The target is a DUF2203 family protein from Chloroflexota, possibly just one domain of it. The binding site is a mostly helical surface with adjoining loops, and the binder is a nanobody.

Target sequence: METRYFSVEEANELLADIEPLMERLLERRTKVVESRQQIYQLLAAGNSDFGGPAASELAQDFMVIERLARKIRSHGCIIKDLNNGLVDFLSKRDGREIYLCWRYGEPRVEFFHELHMGFKGRQHI

Starting nanobody: QVQLVESGGGLVQAGGSLRLSCTASGYSFDFMILAWYRQAPGKERELVAAILFVGITLYADSVKGRFTISRDNTKNTVSLQMDSLKPEDTAVYYCNALEFQFSSGKVSNFWGQGTQVTVSS

Modelled complex:
Amino acid sequence: METRYFSVEEANELLADIEPLMERLLERRTKVVESRQQIYQLLAAGNSDFGGPAASELAQDFMVIERLARKIRSHGCIIKDLNNGLVDFLSKRDGREIYLCWRYGEPRVEFFHELHMGFKGRQHI
Amino acid sequence: QVQLVESGGGLVQAGGSLRLSCTASGYSFDFMILAWYRQAPGKERELVAAILFVGITLYADSVKGRFTISRDNTKNTVSLQMDSLKPEDTAVYYCNALEFQFSSGKVSNFWGQGTQVTVSS
């Protein structure tokens, strides 16, 4: 059926919208990582404390991350790795499908890879 | 309702490996914390490993470096690779899913029936 393809220019134009969303997503993910010991203790105790402030805060953090990820995906791109902020845009190169690839922190979309490859297989445009 | 089905338990010699698998039906794992717990006879149930939807993993000190938890959201599966098994790893292993219901603010806790792991010396 109908498939949306992005040019390099289109993908780069979207970064103005995507980059701030990814920044906030990764900041909230970092908060969850910093709470690992608290989360471990919550899980080790079973469900007895899931009415408390720690469990409510964890639920809020997950909700924020989900909403931000949904907003990013609403632009038609694919979040490949939430841990490292990897985003792919479906595109074409020489008549075949490829992914344009952006990692949070890069100033622009400058790489692509074949559909079956990931970040390690990317090449400079 | 979420139903969790474990597999992969059994008898193995010390130093060996087993891979436990748990598959959910009914709901997506996307925003669940998935975990494995274990209970040996006469002991309290203990957390073994957990994995959050953002890929953060947590391990009990007793299994770090030997066990690896992973998830596949497309198959609604969580797995526990257990290497370098010791007799003290003998227990019933339970799959657990913790669901955050964003619309209600409730947290729901789902358990599998358990699978026996026995490590002989």

Every structure and binding change here is a computer prediction, with nothing measured. Numbering runs sequentially along each chain rather than following an antibody scheme.

At the start, the binder's CDR1 touches target F62 and E66, CDR2 spans target R29 to Y40 and reaches F62 and I65, and CDR3 meets target F50 and L58 to M63. The framework rests against target Y40, L43 and A44. Substitutions are always in the binder, and each mutant is built on and compared with the working design, the best so far.

## Mutant 1

Q: How would L52->T/V54->F/V107->G fare against the target?

A: Likely on par with the starting design, which stays. Binder F54 adds target V32, F62 and L82 to valine's contacts and makes a backbone hydrogen bond to R29. The smaller T52 nearly loses target F62, while G107 trades contact with target F50 for a backbone bond to S48. Gains and losses may cancel.

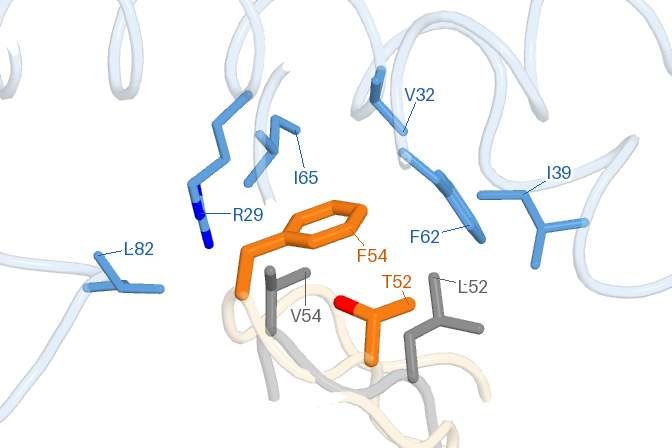
V54->F and L52->T near target R29, F62 and I65, with old side chains gray, new ones orange and target residues blue. Here and below, any dashes link polar atoms that lie close in one sampled model; some don't hold up in repeat predictions, and the text doesn't count them.

## Mutant 2

Q: In brief, what is the predicted binding consequence of F31->Y/I33->R/V54->L?

A: A large decline, so it is dropped. No reliable complex emerges, leaving no new contacts to read. Binder I33 originally lies against target F62, and a charged arginine may suit that ring's surroundings poorly, though any of the three changes could contribute.

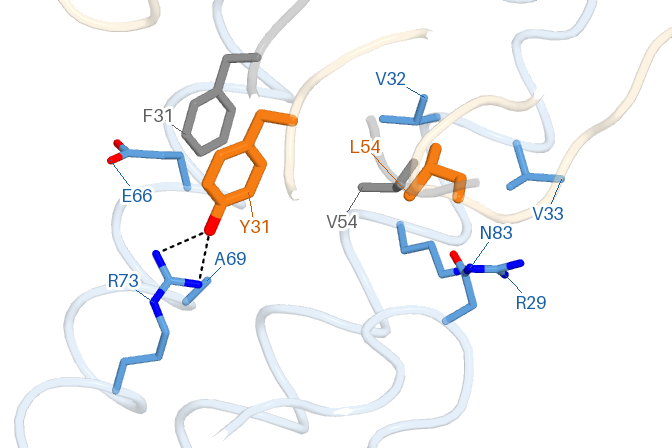
V54->L and F31->Y with target R29, V32, E66 and A69.

## Mutant 3

Q: Is G55->R/L98->S/F100->Y/V107->A predicted to hurt binding?

A: Yes, and the starting design stays. Shortening binder L98 and V107 removes their contacts with target F50. Y100 keeps target F62 but loses L58 and A59, while R55 only grazes the target. The lost nonpolar contact is a plausible cause.

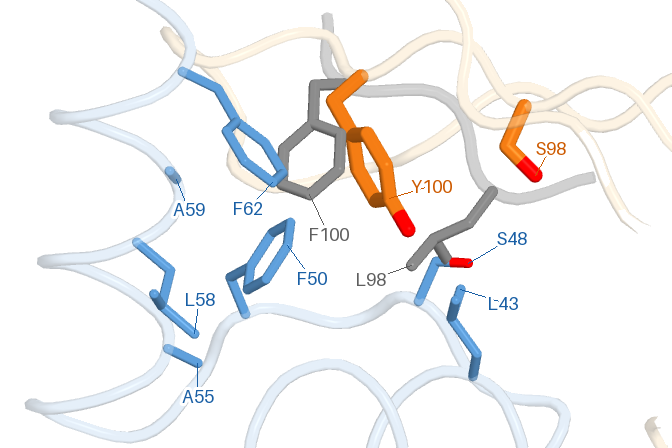
F100->Y and L98->S with target F50, L58, A59 and F62.

## Mutant 4

Q: Is F53->P/G55->D/F100->L/Q101->N likely to gain or lose affinity?

A: Likely to gain, and it becomes the working design. Binder L100 covers target L58, A59 and F62 just as phenylalanine did, so this patch needs no aromatic ring. P53 keeps target F62, gives up I65 and may stiffen CDR2. D55 and N101 make little or no contact, but binder Y37 gains a hydrogen bond to target N47. No single substitution can claim the gain.

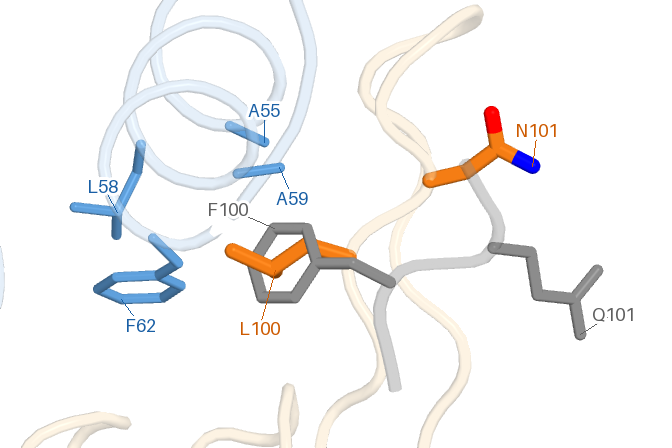
F100->L and Q101->N with target L58, A59 and F62, the old binder laid onto the new pose.

## Mutant 5

Q: How would I56->V/L58->R/L100->S compare with the working design?

A: Likely far worse, with no dependable pose, so it is discarded. Binder I56 had covered target R29, V32, V33 and R36; binder L58, target R36, I39 and Y40; and binder L100, the patch around target F62. Three greasy contacts are probably disturbed at once, and the new arginine could repel target R36.

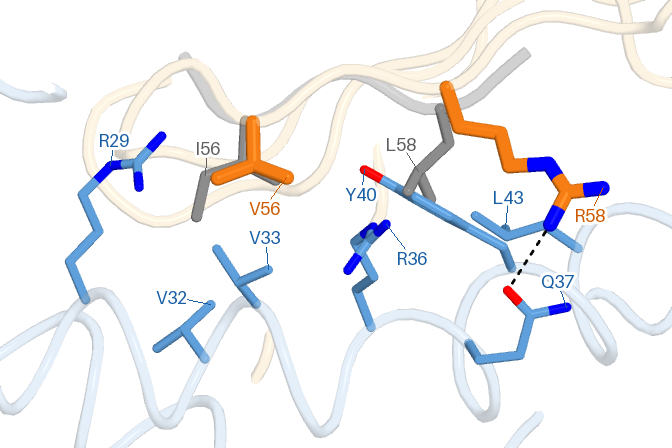
I56->V and L58->R with target V32, V33, R36 and Y40.

## Mutant 6

Q: What does D55->N/I56->Y/S104->G/N109->S do to modelled binding?

A: It brings a decline and is not kept. Binder Y56 holds target V33 and R36 but loses R29 and V32, suggesting that a flat ring fits less well than branched isoleucine. Positions 55 and 104 remain peripheral. S109 preserves the hydrogen bond to target N47, although binder Y37 loses its own.

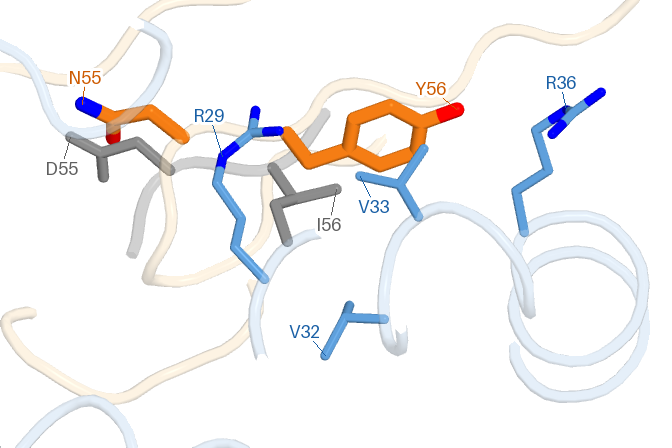
I56->Y and D55->N with target R29, V32, V33 and R36.

## Mutant 7

Q: Should we expect D55->E/L98->I/V107->I to hurt binding?

A: No, it is predicted to be essentially neutral, and the working design stands. Binder I107 meets target F50 as valine did, and E55, like aspartate, only brushes target R29. I98 gives up target N47 for light contact with L43 and F50. These swaps preserve the chemistry at each position.

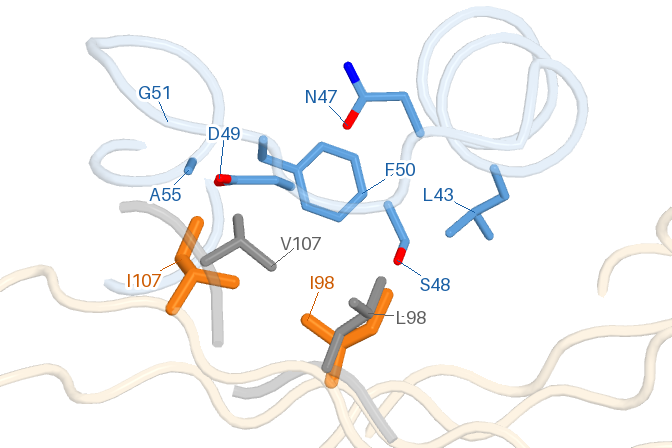
V107->I and L98->I with target L43, N47 and F50.

## Mutant 8

Q: Would P53->Y/L100->F/F102->N be expected to gain or lose affinity?

A: Likely neither, so nothing carries forward. Binder Y53 adds target I65 and a hydrogen bond to E66, and F100 adds target F50. Meanwhile N102 retains target M63 but loses A59 and Q60. Extra contacts in one place may simply offset losses in another.

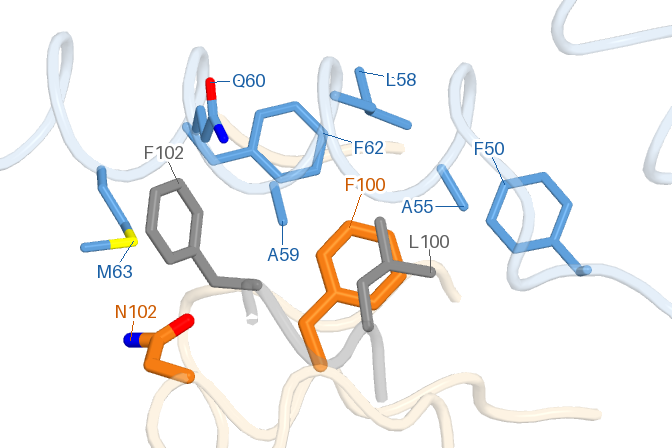
L100->F and F102->N with target F50, A59, F62 and M63.

## Mutant 9

Q: Were the binder to carry P53->M/F102->Y, how would it fare?

A: Likely level with the working design, which remains. Binder M53 touches target F62 as proline did, and Y102 keeps target A59 and M63 while losing Q60. Both positions appear to accept varied side chains.

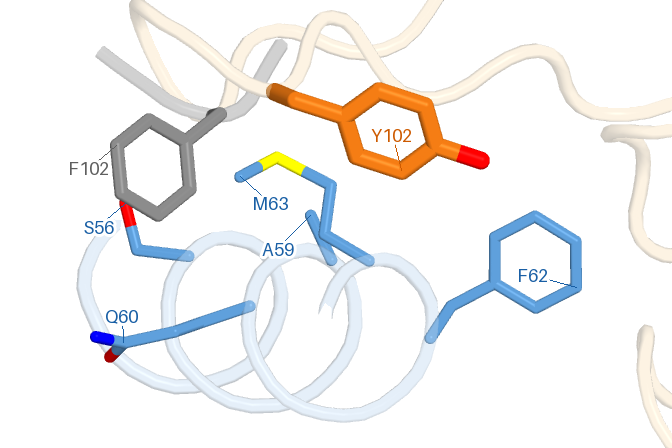
F102->Y with target A59, Q60 and M63.

## Mutant 10

Q: What is the computed effect of V54->F/S104->T/N109->R on binding?

A: An improvement, making this the working design. Binder F54 keeps valine's contacts with target I65 and L82, adds F62 and E66, and bonds through its backbone to R29. T104 makes no lasting contact, and R109 loses the hydrogen bond to target N47. Elsewhere, binder T57 bonds to target R36 and binder A60 meets target Y40. The larger ring plausibly fills a nonpolar hollow, though it came with no net gain in mutant 1, so its companions may matter.

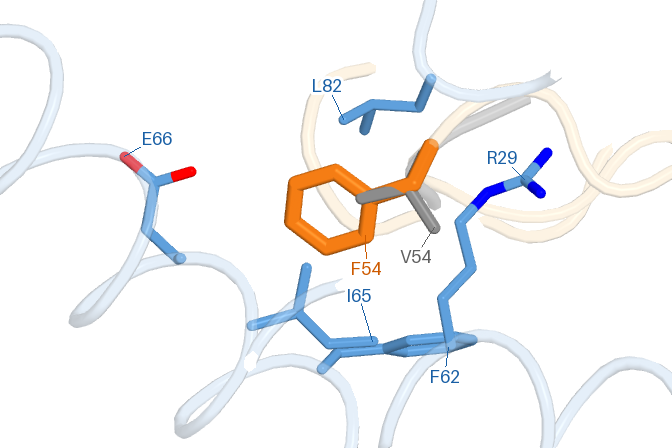
V54->F with target R29, F62, I65, E66 and L82.

## Mutant 11

Q: Does I56->Q/L58->F/V107->L hurt predicted binding?

A: Yes, and it is set aside. Binder Q56 keeps only target V33 from isoleucine's patch, and F58 loses target I39. Although L107 reaches target L58 and A59, the pose shifts, costing binder L52 its contact with target F62 and binder F54 its bond to target R29. Polar glutamine may be a poor match for the target's valines.

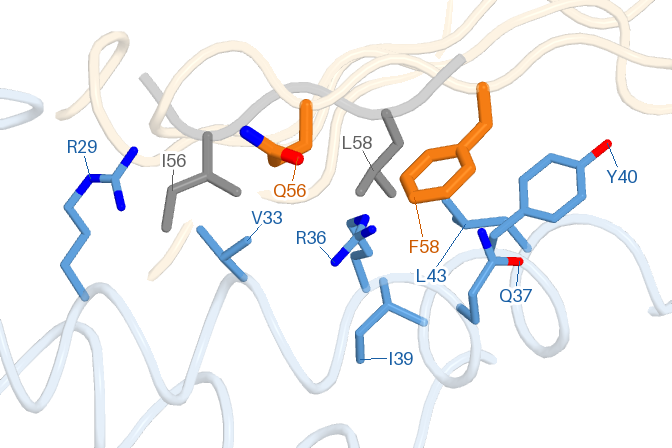
L58->F and I56->Q with target V33, R36, I39 and Y40.

## Mutant 12

Q: Is affinity likely to rise or fall with L98->M/G105->E/K106->E?

A: Likely to fall, so the working design stays. Binder M98 moves from target F50 to L43, and binder I33 also loses F50. E105 gains a hydrogen bond to target S56, while E106 makes no stable contact. The new bond may not repay the loss of nonpolar contact or of glycine's flexibility.

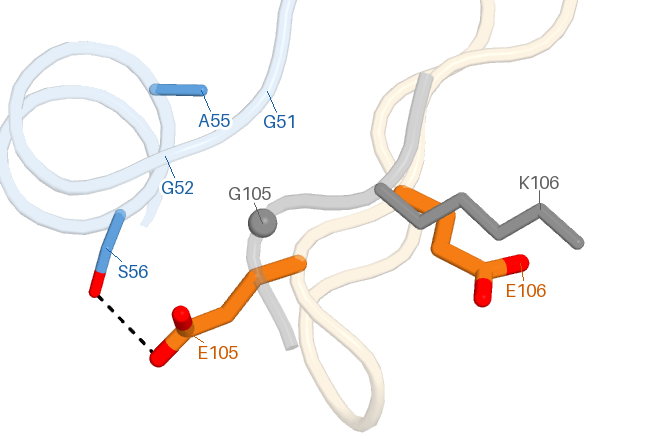
G105->E and K106->E with target G51, G52, A55 and S56.

## Mutant 13

Q: How would T57->S/L58->Y/L98->I do beside the working design?

A: Likely about the same, and it is not adopted. Binder Y58 preserves leucine's contacts with target R36, I39 and Y40, so a ring can fit here. S57 loses the backbone bond to target R36, and I98 leaves target F50. Since that departure brings no net penalty here, it may not explain mutant 12 by itself.

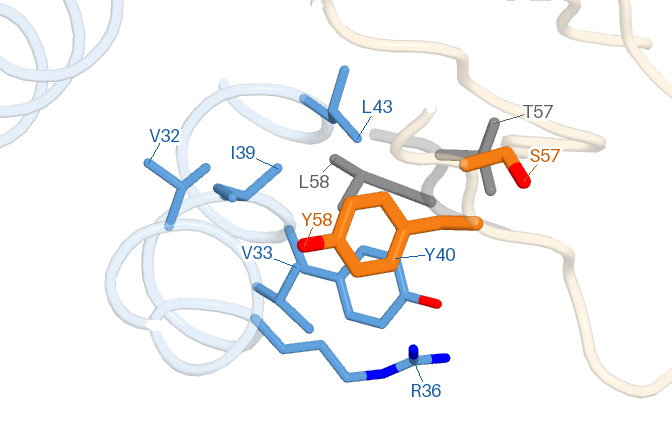
L58->Y and T57->S with target R36, I39 and Y40.

## Mutant 14

Q: Briefly, what follows for predicted binding from I33->Y/L52->Q/P53->R/F102->Q?

A: A steep decline, with no trustworthy pose, and the mutant is dropped. Binder I33 had touched target F50, binder L52 and P53 target F62, and binder F102 target A59 and M63. Bringing so many polar groups to a nonpolar surface probably costs more water contact than it can repay.

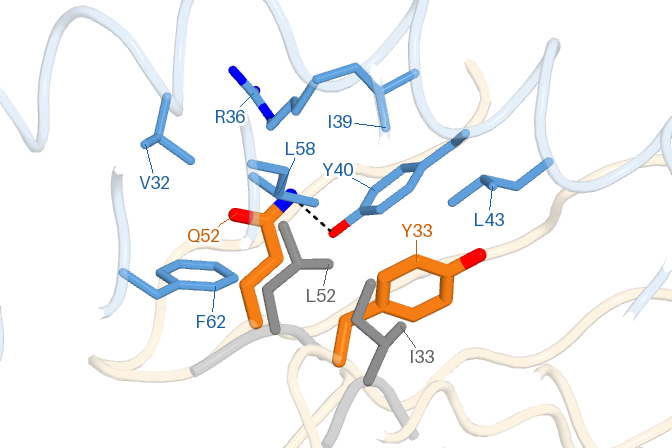
L52->Q and I33->Y with target I39, L43 and F62.

## Mutant 15

Q: Is F54->H/L58->P/L100->F/R109->M expected to harm binding?

A: Yes, badly; no credible complex forms, and it is discarded. Histidine puts a more polar ring where binder F54 met target F62, I65 and L82. Proline at binder 58 removes a backbone NH and may distort the strand facing target R36 to Y40. F100 was tolerated in mutant 8 and binder R109 had little contact, making those changes less likely causes.

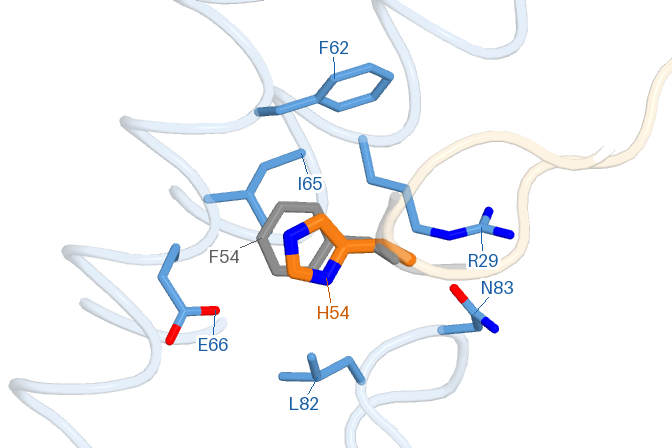
F54->H with target R29, F62, I65 and L82.

## Mutant 16

Q: Should L52->T/T57->A/L58->V/F102->A gain or lose modelled affinity?

A: Neither; affinity probably holds, and the working design is unchanged. Binder T52 and V58 both lose target I39 but keep their other partners, and A57 loses the bond to target R36. A102 makes backbone hydrogen bonds to target S56 and Q60, while binder G105 bonds to target G52. A closer approach by CDR3 may offset the thinner CDR2 contacts.

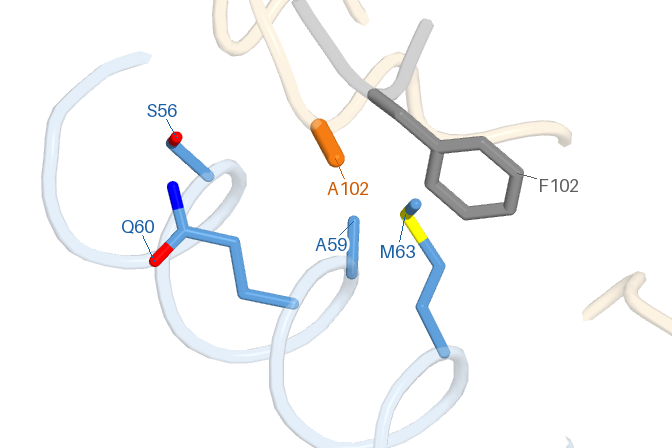
F102->A with target S56, A59, Q60 and M63.

## Mutant 17

Q: How would the binder fare with F102->A/V107->G?

A: Likely better, and this becomes the working design. Binder A102 keeps target M63 but releases A59. G107 replaces side-chain contact with target F50 by a hydrogen bond between their backbones. Binder R109 now bonds to the backbone of target L43 and N47, and binder F31 reaches target M63. Less bulk may let CDR3 settle closer, though neither substitution is tested alone.

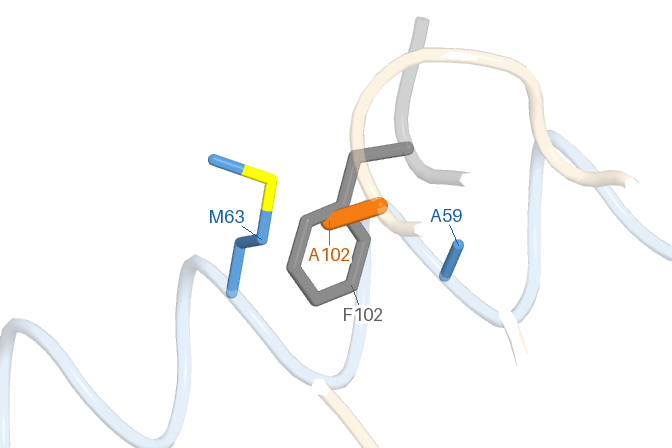
F102->A with target A59 and M63.

## Mutant 18

Q: What is the predicted binding consequence of D55->S/I56->T/L58->P/G105->Y?

A: A large decline, so it is not kept. Binder T56 retains only target R36, and P58 only target Y40, while binder F31 loses target F62 and M63. S55 gains a hydrogen bond to target N83 and Y105 meets target S56 and Q60, but these apparently cannot replace the lost grip on the target helices.

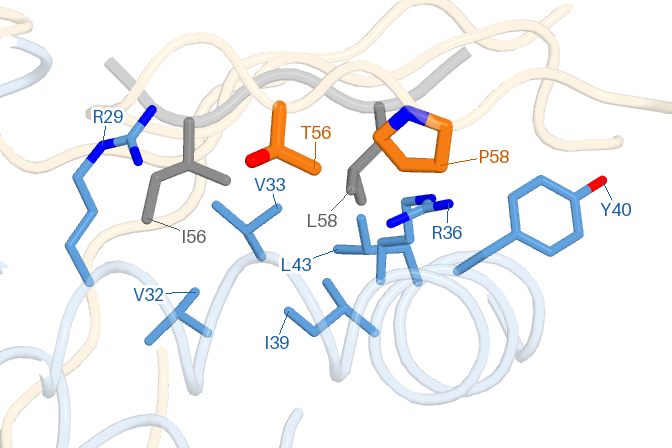
I56->T and L58->P with target V32, V33, R36, I39 and Y40.

## The final design

The best design overall is mutant 17, predicted to bind far better than the start, with a confidently modelled interface. It carries F53->P/V54->F/G55->D/F100->L/Q101->N/F102->A/S104->T/V107->G/N109->R.

Final sequence: QVQLVESGGGLVQAGGSLRLSCTASGYSFDFMILAWYRQAPGKERELVAAILPFDITLYADSVKGRFTISRDNTKNTVSLQMDSLKPEDTAVYYCNALELNASTGKGSRFWGQGTQVTVSS

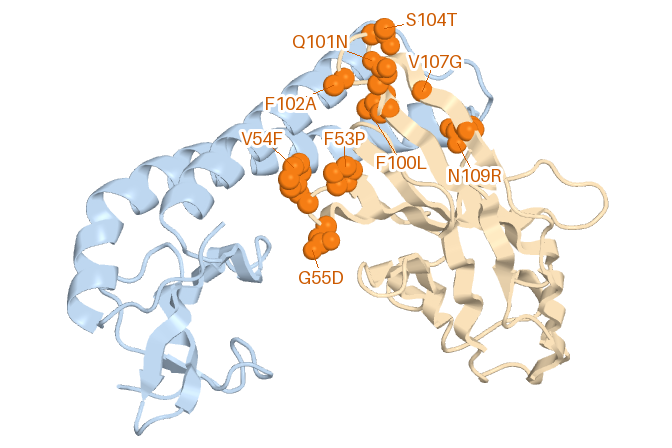
The whole final complex, with the target pale blue, the binder pale orange and side chains that differ from the start as orange spheres.

## What this target wants

The predictions favor nonpolar cover around target F62, supplied by binder F31, L52, P53, F54 and L100. Phenylalanine at binder 54 also reaches target I65 and L82, and leucine suffices at binder 100. Along target R29 to Y40, they favor isoleucine at binder 56 and leucine at 58, where tyrosine or valine can be tolerated. Binder Y37 and L47 support the interface around target L43.

In CDR3, the preferred combination has alanine at 102 and glycine at 105 and 107, with R109 bonding to the target backbone. Binder positions 55, 101 and 104 contribute little direct contact.

Because substitutions always come in groups, the warnings are inferences. Every mutant that replaces binder I33, I56 or G105, or puts proline or arginine at 58, is predicted to bind worse. Avoid those changes, and avoid trading broad nonpolar contact for an isolated hydrogen bond.